# Side-chain swaps in a minibinder against a distal tail protein

The binder covered a patch of strands and adjoining loops on the distal tail protein, where methionine, leucine and glycine lay among polar and charged residues. All structures and changes in binding described here came from computation, not experiment.

Target sequence: MKSKFVFSGQSSDDYCLTIEYMPSYSTAKKNIDTYSVPGRSGALIFDTGTFGNVTQSYEVWLKAPSGMNTHKTAREIANWLLGQKGYQRLEDTYDPEVYRKAYFSGPVDVENWFGKYGRCKLDFTCMPQRWLKSGEFRQDMASSGTLYNNWQPALPLIEISGTGSCMIRVGRHLVGVSDIPGDGLVIDCETQNAYSGETNCNDLIILDGGFPVLDNGENKITILLGDVATLKITPRWWCI

Starting binder: QKKFTSKSKSSRKSAWALFKAIVAFRSALRQGGDNDEDREKAMEKIVEKLEKKGNKKVAKKFEAVAEEL

In silico complex, binder last:
Amino acid sequence: MKSKFVFSGQSSDDYCLTIEYMPSYSTAKKNIDTYSVPGRSGALIFDTGTFGNVTQSYEVWLKAPSGMNTHKTAREIANWLLGQKGYQRLEDTYDPEVYRKAYFSGPVDVENWFGKYGRCKLDFTCMPQRWLKSGEFRQDMASSGTLYNNWQPALPLIEISGTGSCMIRVGRHLVGVSDIPGDGLVIDCETQNAYSGETNCNDLIILDGGFPVLDNGENKITILLGDVATLKITPRWWCI
Amino acid sequence: QKKFTSKSKSSRKSAWALFKAIVAFRSALRQGGDNDEDREKAMEKIVEKLEKKGNKKVAKKFEAVAEEL
């Protein structure tokens, strides 16, 4: 079978699992609060701007390999899925352009069917984001350019090398660097940290509009000042 | 070694002054509006501040970058 899922770097194929049915892909629910006002029809809405976790399920069957039974096979599957710490990468062949950050908390309940065959349903708890694999690639922006975001506002990783001071435009944001470290500078807009190797470099940067966000639509990248030898941006595109 | 250290600190101070001027300019444009009169007034005020502090080279660099913003 050509269909599979990959969790924490290991494939369902390696655990004798076959996805029986094409999975459903639900979008995350928006977190909202409602509030009723006496004498007024309808509820008021407070939109928190956040989304809840999503369950991703796979209905699978297994065939125990030579020298094993379904019970022993199920034990190895459980060790894999329940043996992980925190959120792990989850992807499958049905939606190959994205991955999820997922956690598996069980159970692994294999229903014996016949002989070496069993069935189970595996439920993964996923963060709401679907991360695009295209967003993992570093984009060379040393000659200026545009990063077009088709999706939700993204929090990029920015890598700068060069000498002396510089200033770059990242969409509606400005990033000034007072002295580019010899080993280069990394600005992680997700964690809101600047660093060079293991050294924190937040005191070397000045930001206008805060840490860069790649808004939906066109994001112009321009080197406004300085001797920037390389400018690489990892966009980290994501959708709901 | 001391010569390089002293130059680095001086260059960093100049860069910081320039960055703060550019940030102040963009802030002024958000508040006042993006028309030629408001742009020129904001630019003149910042240039005056920089020159009053003896940062004439920074003021010149600020003017060049401000034209692109």
């Amino acid at each position: 079978m050509k269909s599979k899922f990959v969790f924490s770097g290991q494939s369902s194929d390696d655990y004798c699992l076959t996805i029986e049915y094409m999975p459903s892909y639900s979008t995350a629910k928006k977190n909202i609060d409602t509030y009723s006002v006496p004498g007024r029809s309808g509820a008021l809405i407070f939109d928190t701007g956040t989304f809840g976790n999503v369950t991703q399920s796979y209905e699978v069957w297994l065939k125990a390999p030579s020298g094993m039974n379904t019970h022993k096979t199920a034990r190895e599957i459980a060790n894999w899925l329940l043996g992980q710490k925190g959120y792990q990468r989850l992807e499958d062949t049905y939606d190959p352009e994205v991955y999820r950050k997922a956690y598996f908390s069980g159970p692994v309940d294999v229903e014996n069917w016949f002989g070496k065959y069993g069935r189970c349903k595996l439920d993964f708890t996923c963060m709401p984001q679907r991360w695009l694999k295209s967003g993992e690639f570093r984009q060379d922006m040393a000659s200026s350019g545009t990063l077009y975001n088709n999706w939700q506002p993204a929090l990029p990783l920015i890598e700068i090398s060069g000498t002396g001071s510089c200033m770059i435009r990242v969409g509606r944001h400005l990033v000034g660097v007072s002295d580019i470290p010899g080993d280069g500078l990394v600005i992680d807009c997700e964690t809101q940290n600047a660093y060079s190797g293991e050294t924190n470099c937040n005191d070397l940067i000045i930001l206008d509009g805060g840490f860069p966000v790649l808004d939906n639509g066109e994001n112009k990248i321009t080197i406004l000042l300085g001797d920037v030898a390389t400018l690489k941006i990892t966009p980290r595109w994501w959708c709901i | 070694q001391k010569k390089f250290t002293s130059k680095s600190k001086s260059s960093r101070k100049s860069a910081w002054a320039l960055f703060k001027a550019i940030v102040a300019f963009r802030s002024a444009l958000r508040q006042g509006g993006d028309n030629d009169e408001d742009r020129e007034k904001a630019m003149e005020k910042i240039v005056e501040k920089l020159e009053k502090k003896g940062n004439k080279k920074v003021a010149k660099k600020f003017e060049a970058v401000a034209e692109e913003l």

The 69-residue binder made most of its contacts through its first helix. Its Phe19 rested on target Met167, Gly176 and Ile206, while its Arg26 and Arg30 formed salt bridges with target Asp208. Residues numbered above 69 always belong to the target. Each round was compared with the parent sequence, the best design up to that point.

## Round 1: K2V and K53R

Together, K2V and K53R left predicted binding about the same. Neither binder position, in a loop and the second helix respectively, had a lasting target contact before or after. Neither swap was kept.

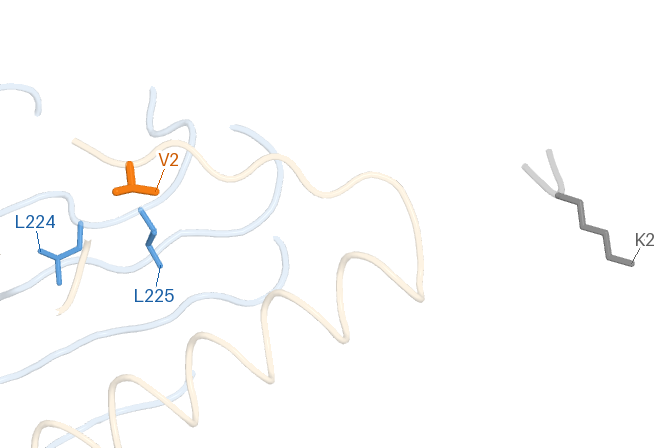
K2V near target Leu224 and Leu225, with the old side chain gray, the new one orange and target residues blue. Each close-up shows one of several predicted models, with close polar atoms joined by dashes; the description keeps to bonds found in a majority of the models.

## Round 2: W16Y and L18K

W16Y with L18K gave a far poorer predicted binder and was discarded. In the first helix, Trp16 had touched target Ser178 and Leu204 through Ile206, and Leu18 had met Leu225. The variant could not be placed reliably, so lost hydrophobic contact was only a possible cause.

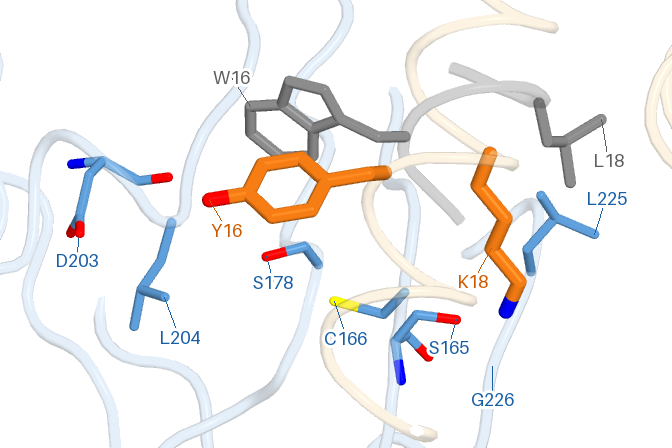
W16Y and L18K overlaid on the earlier pose, near target Ser178, Leu204 and Leu225.

## Round 3: A15F

A15F was predicted to stabilize the complex and entered the parent sequence. This first-helix alanine had reached only target Ser178, whereas phenylalanine also covered Ser165, Met167, Gly176 and Val177. Glycine has no side chain, so the ring plausibly filled space above Gly176. The binder shifted: its Leu18 moved from Leu225 to Met167, Ile22 gained Leu174, and Trp16 left Leu204 and Ile205.

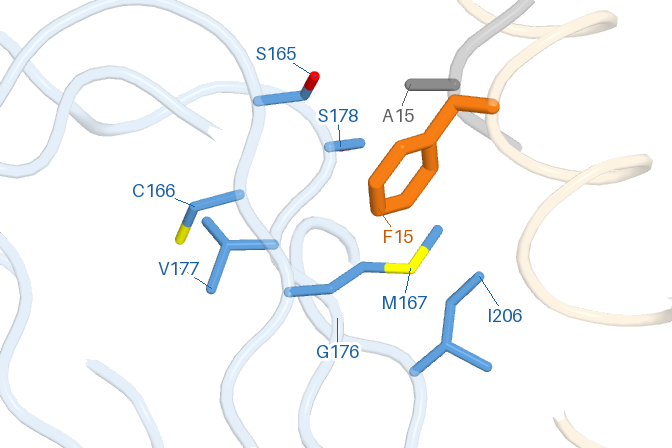
A15F with target Ser165, Met167, Gly176, Val177 and Ser178.

## Round 4: V23L and E68L

Predicted binding hardly moved with V23L and E68L, and both were dropped. First-helix position 23 stayed against target Asp208. In the third helix, Leu68 settled onto Leu224, which glutamate had only grazed, without evident benefit.

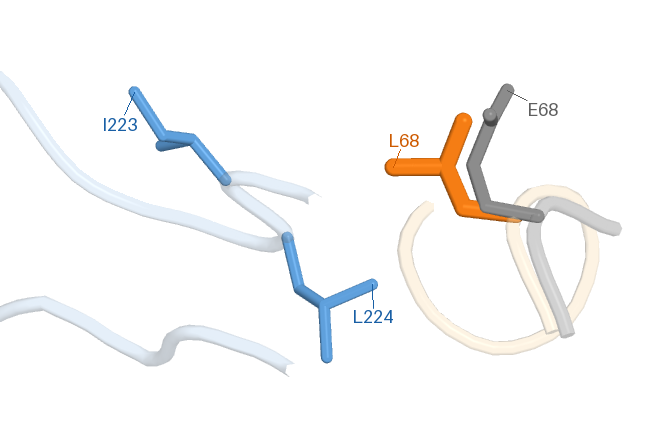
E68L beside target Ile223 and Leu224.

## Round 5: R26M and L69Y

R26M and L69Y produced a far better predicted binder, the new parent sequence. In the first helix, Met26 kept contact with target Leu174 but gave up arginine's salt bridge to Asp208 and hydrogen bond to the Arg172 backbone. At the binder's tail, Tyr69 retained Leu224 and added packing and a hydrogen bond with Arg169.

Binder Arg30 now hydrogen-bonded to the Arg172 backbone, Phe19 gained Val175 and Val23 gained Leu174, while Ile22 lost Met167. Methionine may have suited the nonpolar Leu174, and tyrosine offered both a ring and a hydroxyl, but their contributions could not be separated.

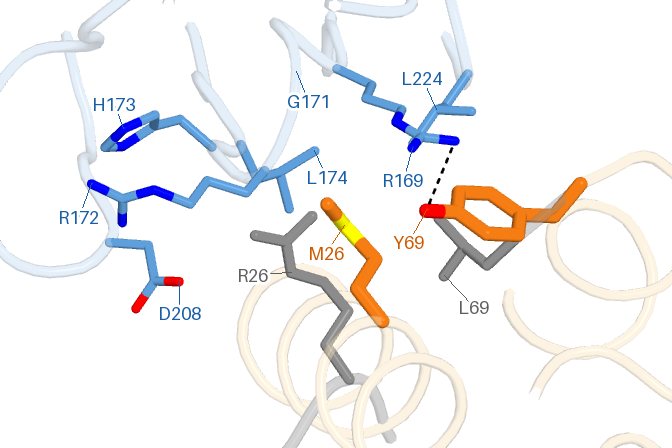
R26M and L69Y with target Arg169, Arg172, Leu174, Asp208 and Leu224.

## Round 6: I22R and R30Y

The pair I22R and R30Y was predicted to destabilize the complex greatly and was rejected. In the first helix, Ile22 had leaned on target Leu174, and Arg30 had bonded to the Arg172 backbone. Burying a charge at position 22 may have been costly, but no dependable arrangement emerged to show this.

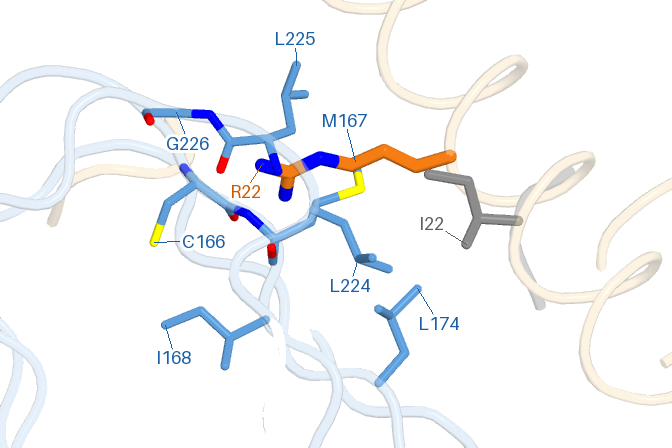
I22R overlaid on the earlier pose, near target Met167, Leu174 and Leu224.

## Round 7: F19L

F19L made a much poorer predicted binder, so phenylalanine stayed. From the first helix, its ring had spanned target Met167, Leu174 through Gly176, and Ile206 through Asp208. With leucine, the binder's placement became uncertain, suggesting that a smaller side chain could not anchor this broad area.

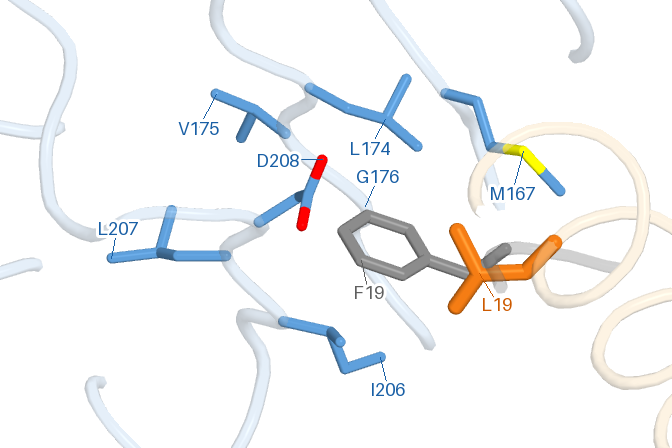
F19L among target Met167, Leu174, Gly176, Ile206 and Asp208.

## Round 8: I22F

I22F was predicted to destabilize the complex severely and was set aside. The new first-helix ring met target Met167 and Leu224 instead of Leu174, and binder Val23 also lost Leu174. The extra bulk probably disturbed the fit around that leucine.

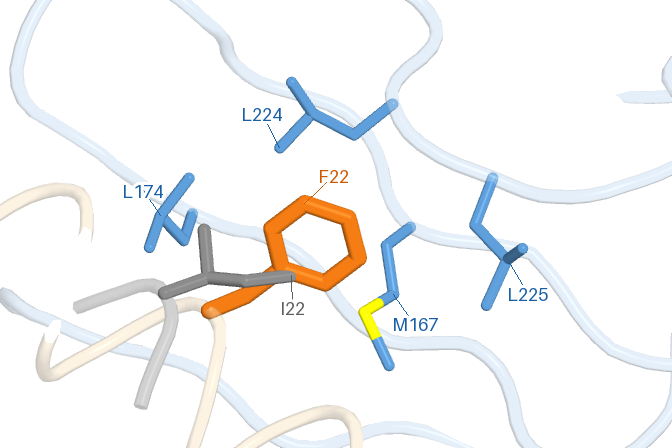
I22F with target Met167, Leu174, Leu224 and Leu225.

## Round 9: Q1S and W16R

With Q1S and W16R, the design became a better predicted binder, and both swaps were carried forward. Position 1, in the binder's opening loop, had no persistent contact either way, and Arg16 lay against target Ile206 as tryptophan had. These contacts did not explain the gain.

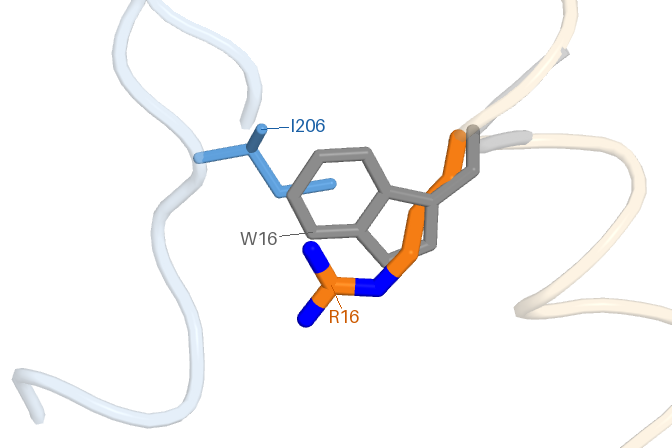
W16R beside target Ile206.

## Round 10: F15A and Y69L

Combining F15A and Y69L was predicted to destabilize the complex sharply, so the parent sequence stood. Binder Ala15 merely brushed target Ser165, and Leu69 touched Leu174 instead of Arg169 and Leu224. The binder sat differently, perhaps because both ends of the interface had lost an aromatic ring.

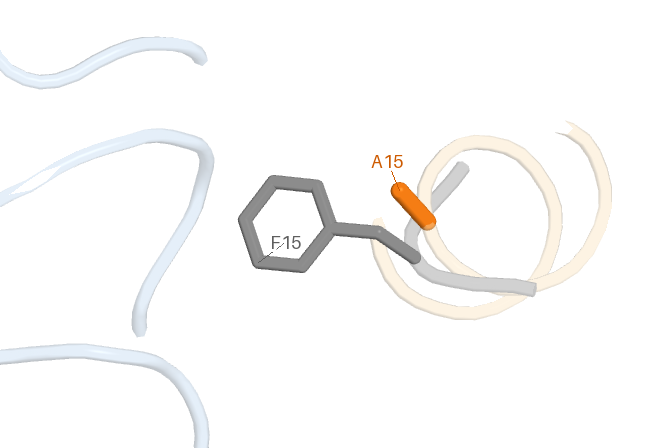
F15A, with no target residue close enough to draw.

## Round 11: F15L and L18P

F15L plus L18P yielded a far poorer predicted binder and was abandoned. In an altered pose, Leu15 left phenylalanine's site for target Leu225 and a backbone hydrogen bond with Gly226. Pro18 lost leucine's contact with Met167. Proline may also have distorted the first helix, though neither swap was tested alone.

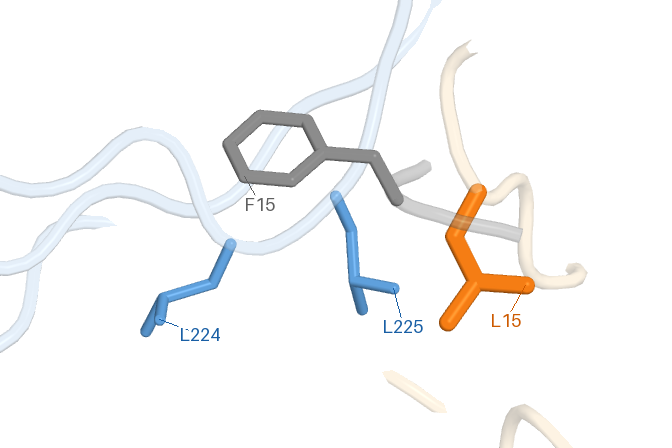
F15L near target Leu224 and Leu225, with the old binder overlaid on the new pose.

## Round 12: K2V

On its own, K2V was predicted to be roughly neutral and was not retained. Unlike lysine, this loop valine touched target Leu225 and formed a backbone hydrogen bond with Gly226. Added contacts evidently did not guarantee a gain.

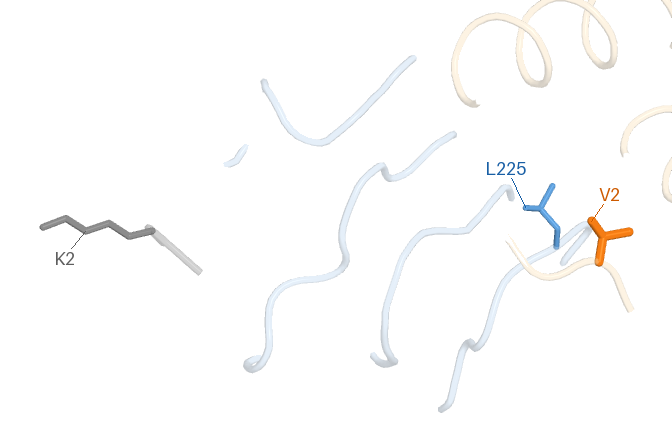
K2V near target Leu225, with the old binder overlaid on the new pose.

## Round 13: F19V and R30Y

F19V and R30Y were predicted to destabilize the complex strongly, and neither was adopted. Binder Val19 reached only target Met167 and Ile206, while Tyr30 still touched and hydrogen-bonded to Arg172. Binder Met26 moved from Arg169 to Arg172 and His173, and Tyr69 lost its hydrogen bond. Given round 7, shrinking Phe19 was the likelier cause.

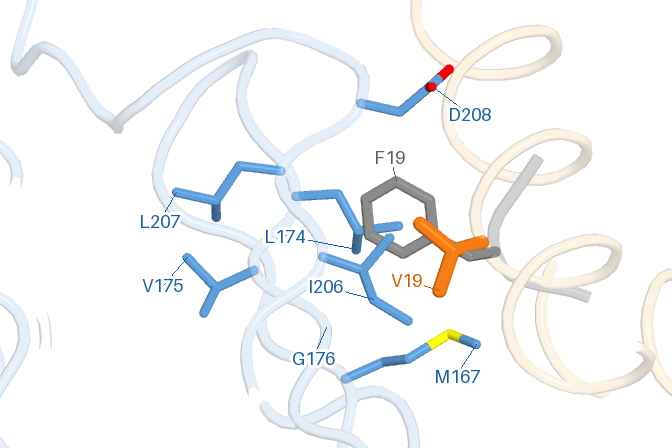
F19V among target Met167, Leu174, Gly176 and Ile206.

## Round 14: V65L

V65L resulted in a poorer predicted binder, so valine remained. Both side chains only skimmed target Leu224 from the third helix, leaving the loss unexplained.

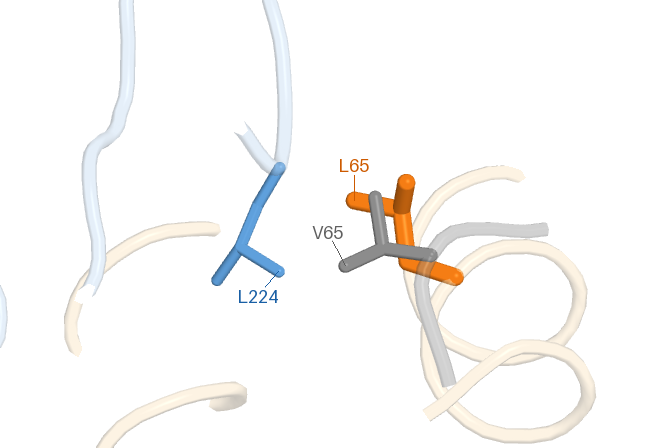
V65L beside target Leu224.

## Round 15: L18F

L18F was predicted to destabilize the complex by a wide margin and was discarded. The first-helix ring kept target Met167 and added Leu225, and binder Ile22 regained Met167. However, Phe15 lost Met167, Val23 lost Leu174 and Met26 lost Arg169, suggesting that the larger residue unseated its neighbours.

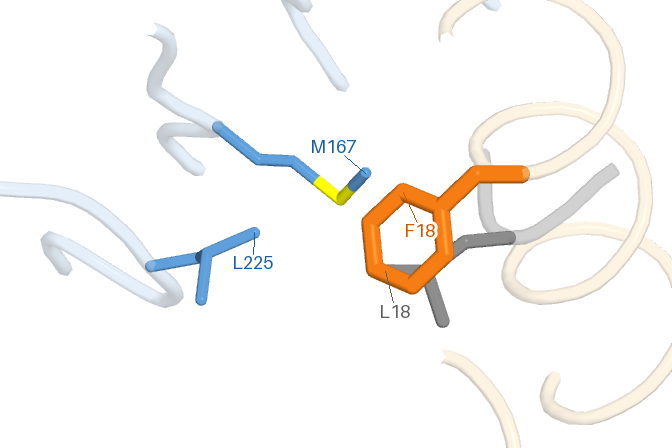
L18F with target Met167 and Leu225.

## Round 16: S27N

S27N made little difference to predicted binding and was not kept. Neither small polar residue at this first-helix position engaged the target consistently.

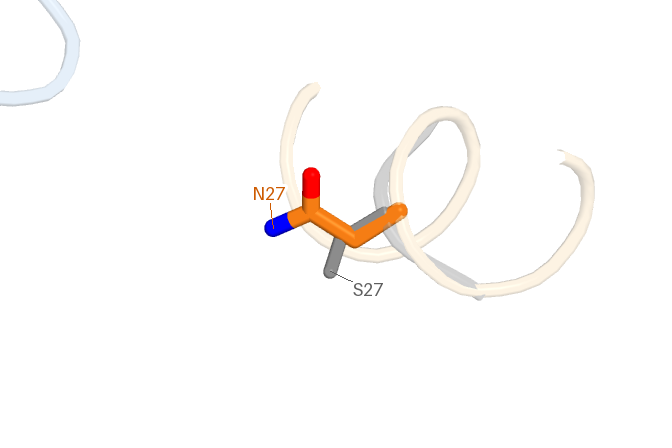
S27N, with no target residue near enough to show.

## Round 17: K7Q and V23T

After K7Q and V23T, predicted binding was essentially unchanged, and the parent sequence stood. The binder's loop position 7 lost its contact with target Asp179. Thr23, similar in shape to valine, preserved the contacts with Leu174 and Asp208.

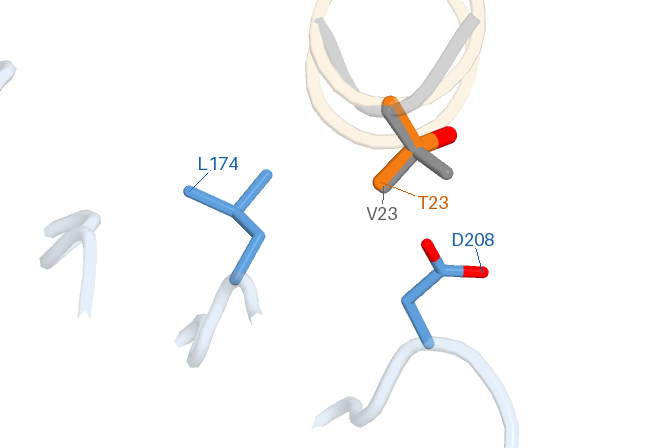
V23T with target Leu174 and Asp208.

## The resulting design

The best design carried Q1S, A15F, W16R, R26M and L69Y, and was a far better predicted binder than the starting one.

Final binder: SKKFTSKSKSSRKSFRALFKAIVAFMSALRQGGDNDEDREKAMEKIVEKLEKKGNKKVAKKFEAVAEEY

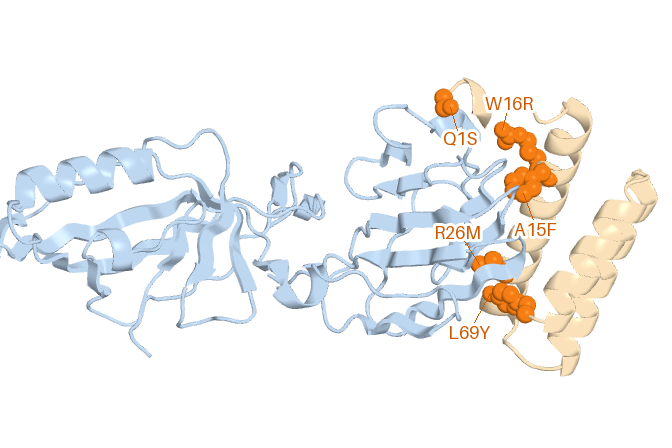
The final complex, with the target pale blue, the binder pale orange and side chains that differ from the start as orange spheres.

## What this target wanted

The predictions favored phenylalanines at binder positions 15 and 19, spread over target Met167, Gly176 and Ile206. Beside them, they favored medium-sized aliphatic residues, Leu18 on target Met167 and Ile22 on Leu174. Met26 and Tyr69 were favored as a pair, supplying a flexible nonpolar chain at Leu174 and a hydrogen-bonding ring at Arg169. Binder Arg30 held the Arg172 backbone, though it was never swapped alone. Position 16 accepted arginine, and position 23 tolerated leucine or threonine.

The predictions argued against shrinking either central phenylalanine, placing another at 18 or 22, or enlarging Val65 to leucine. Positive charge at 18 or 22 and proline at 18 also looked unfavorable, although that evidence came only from paired swaps.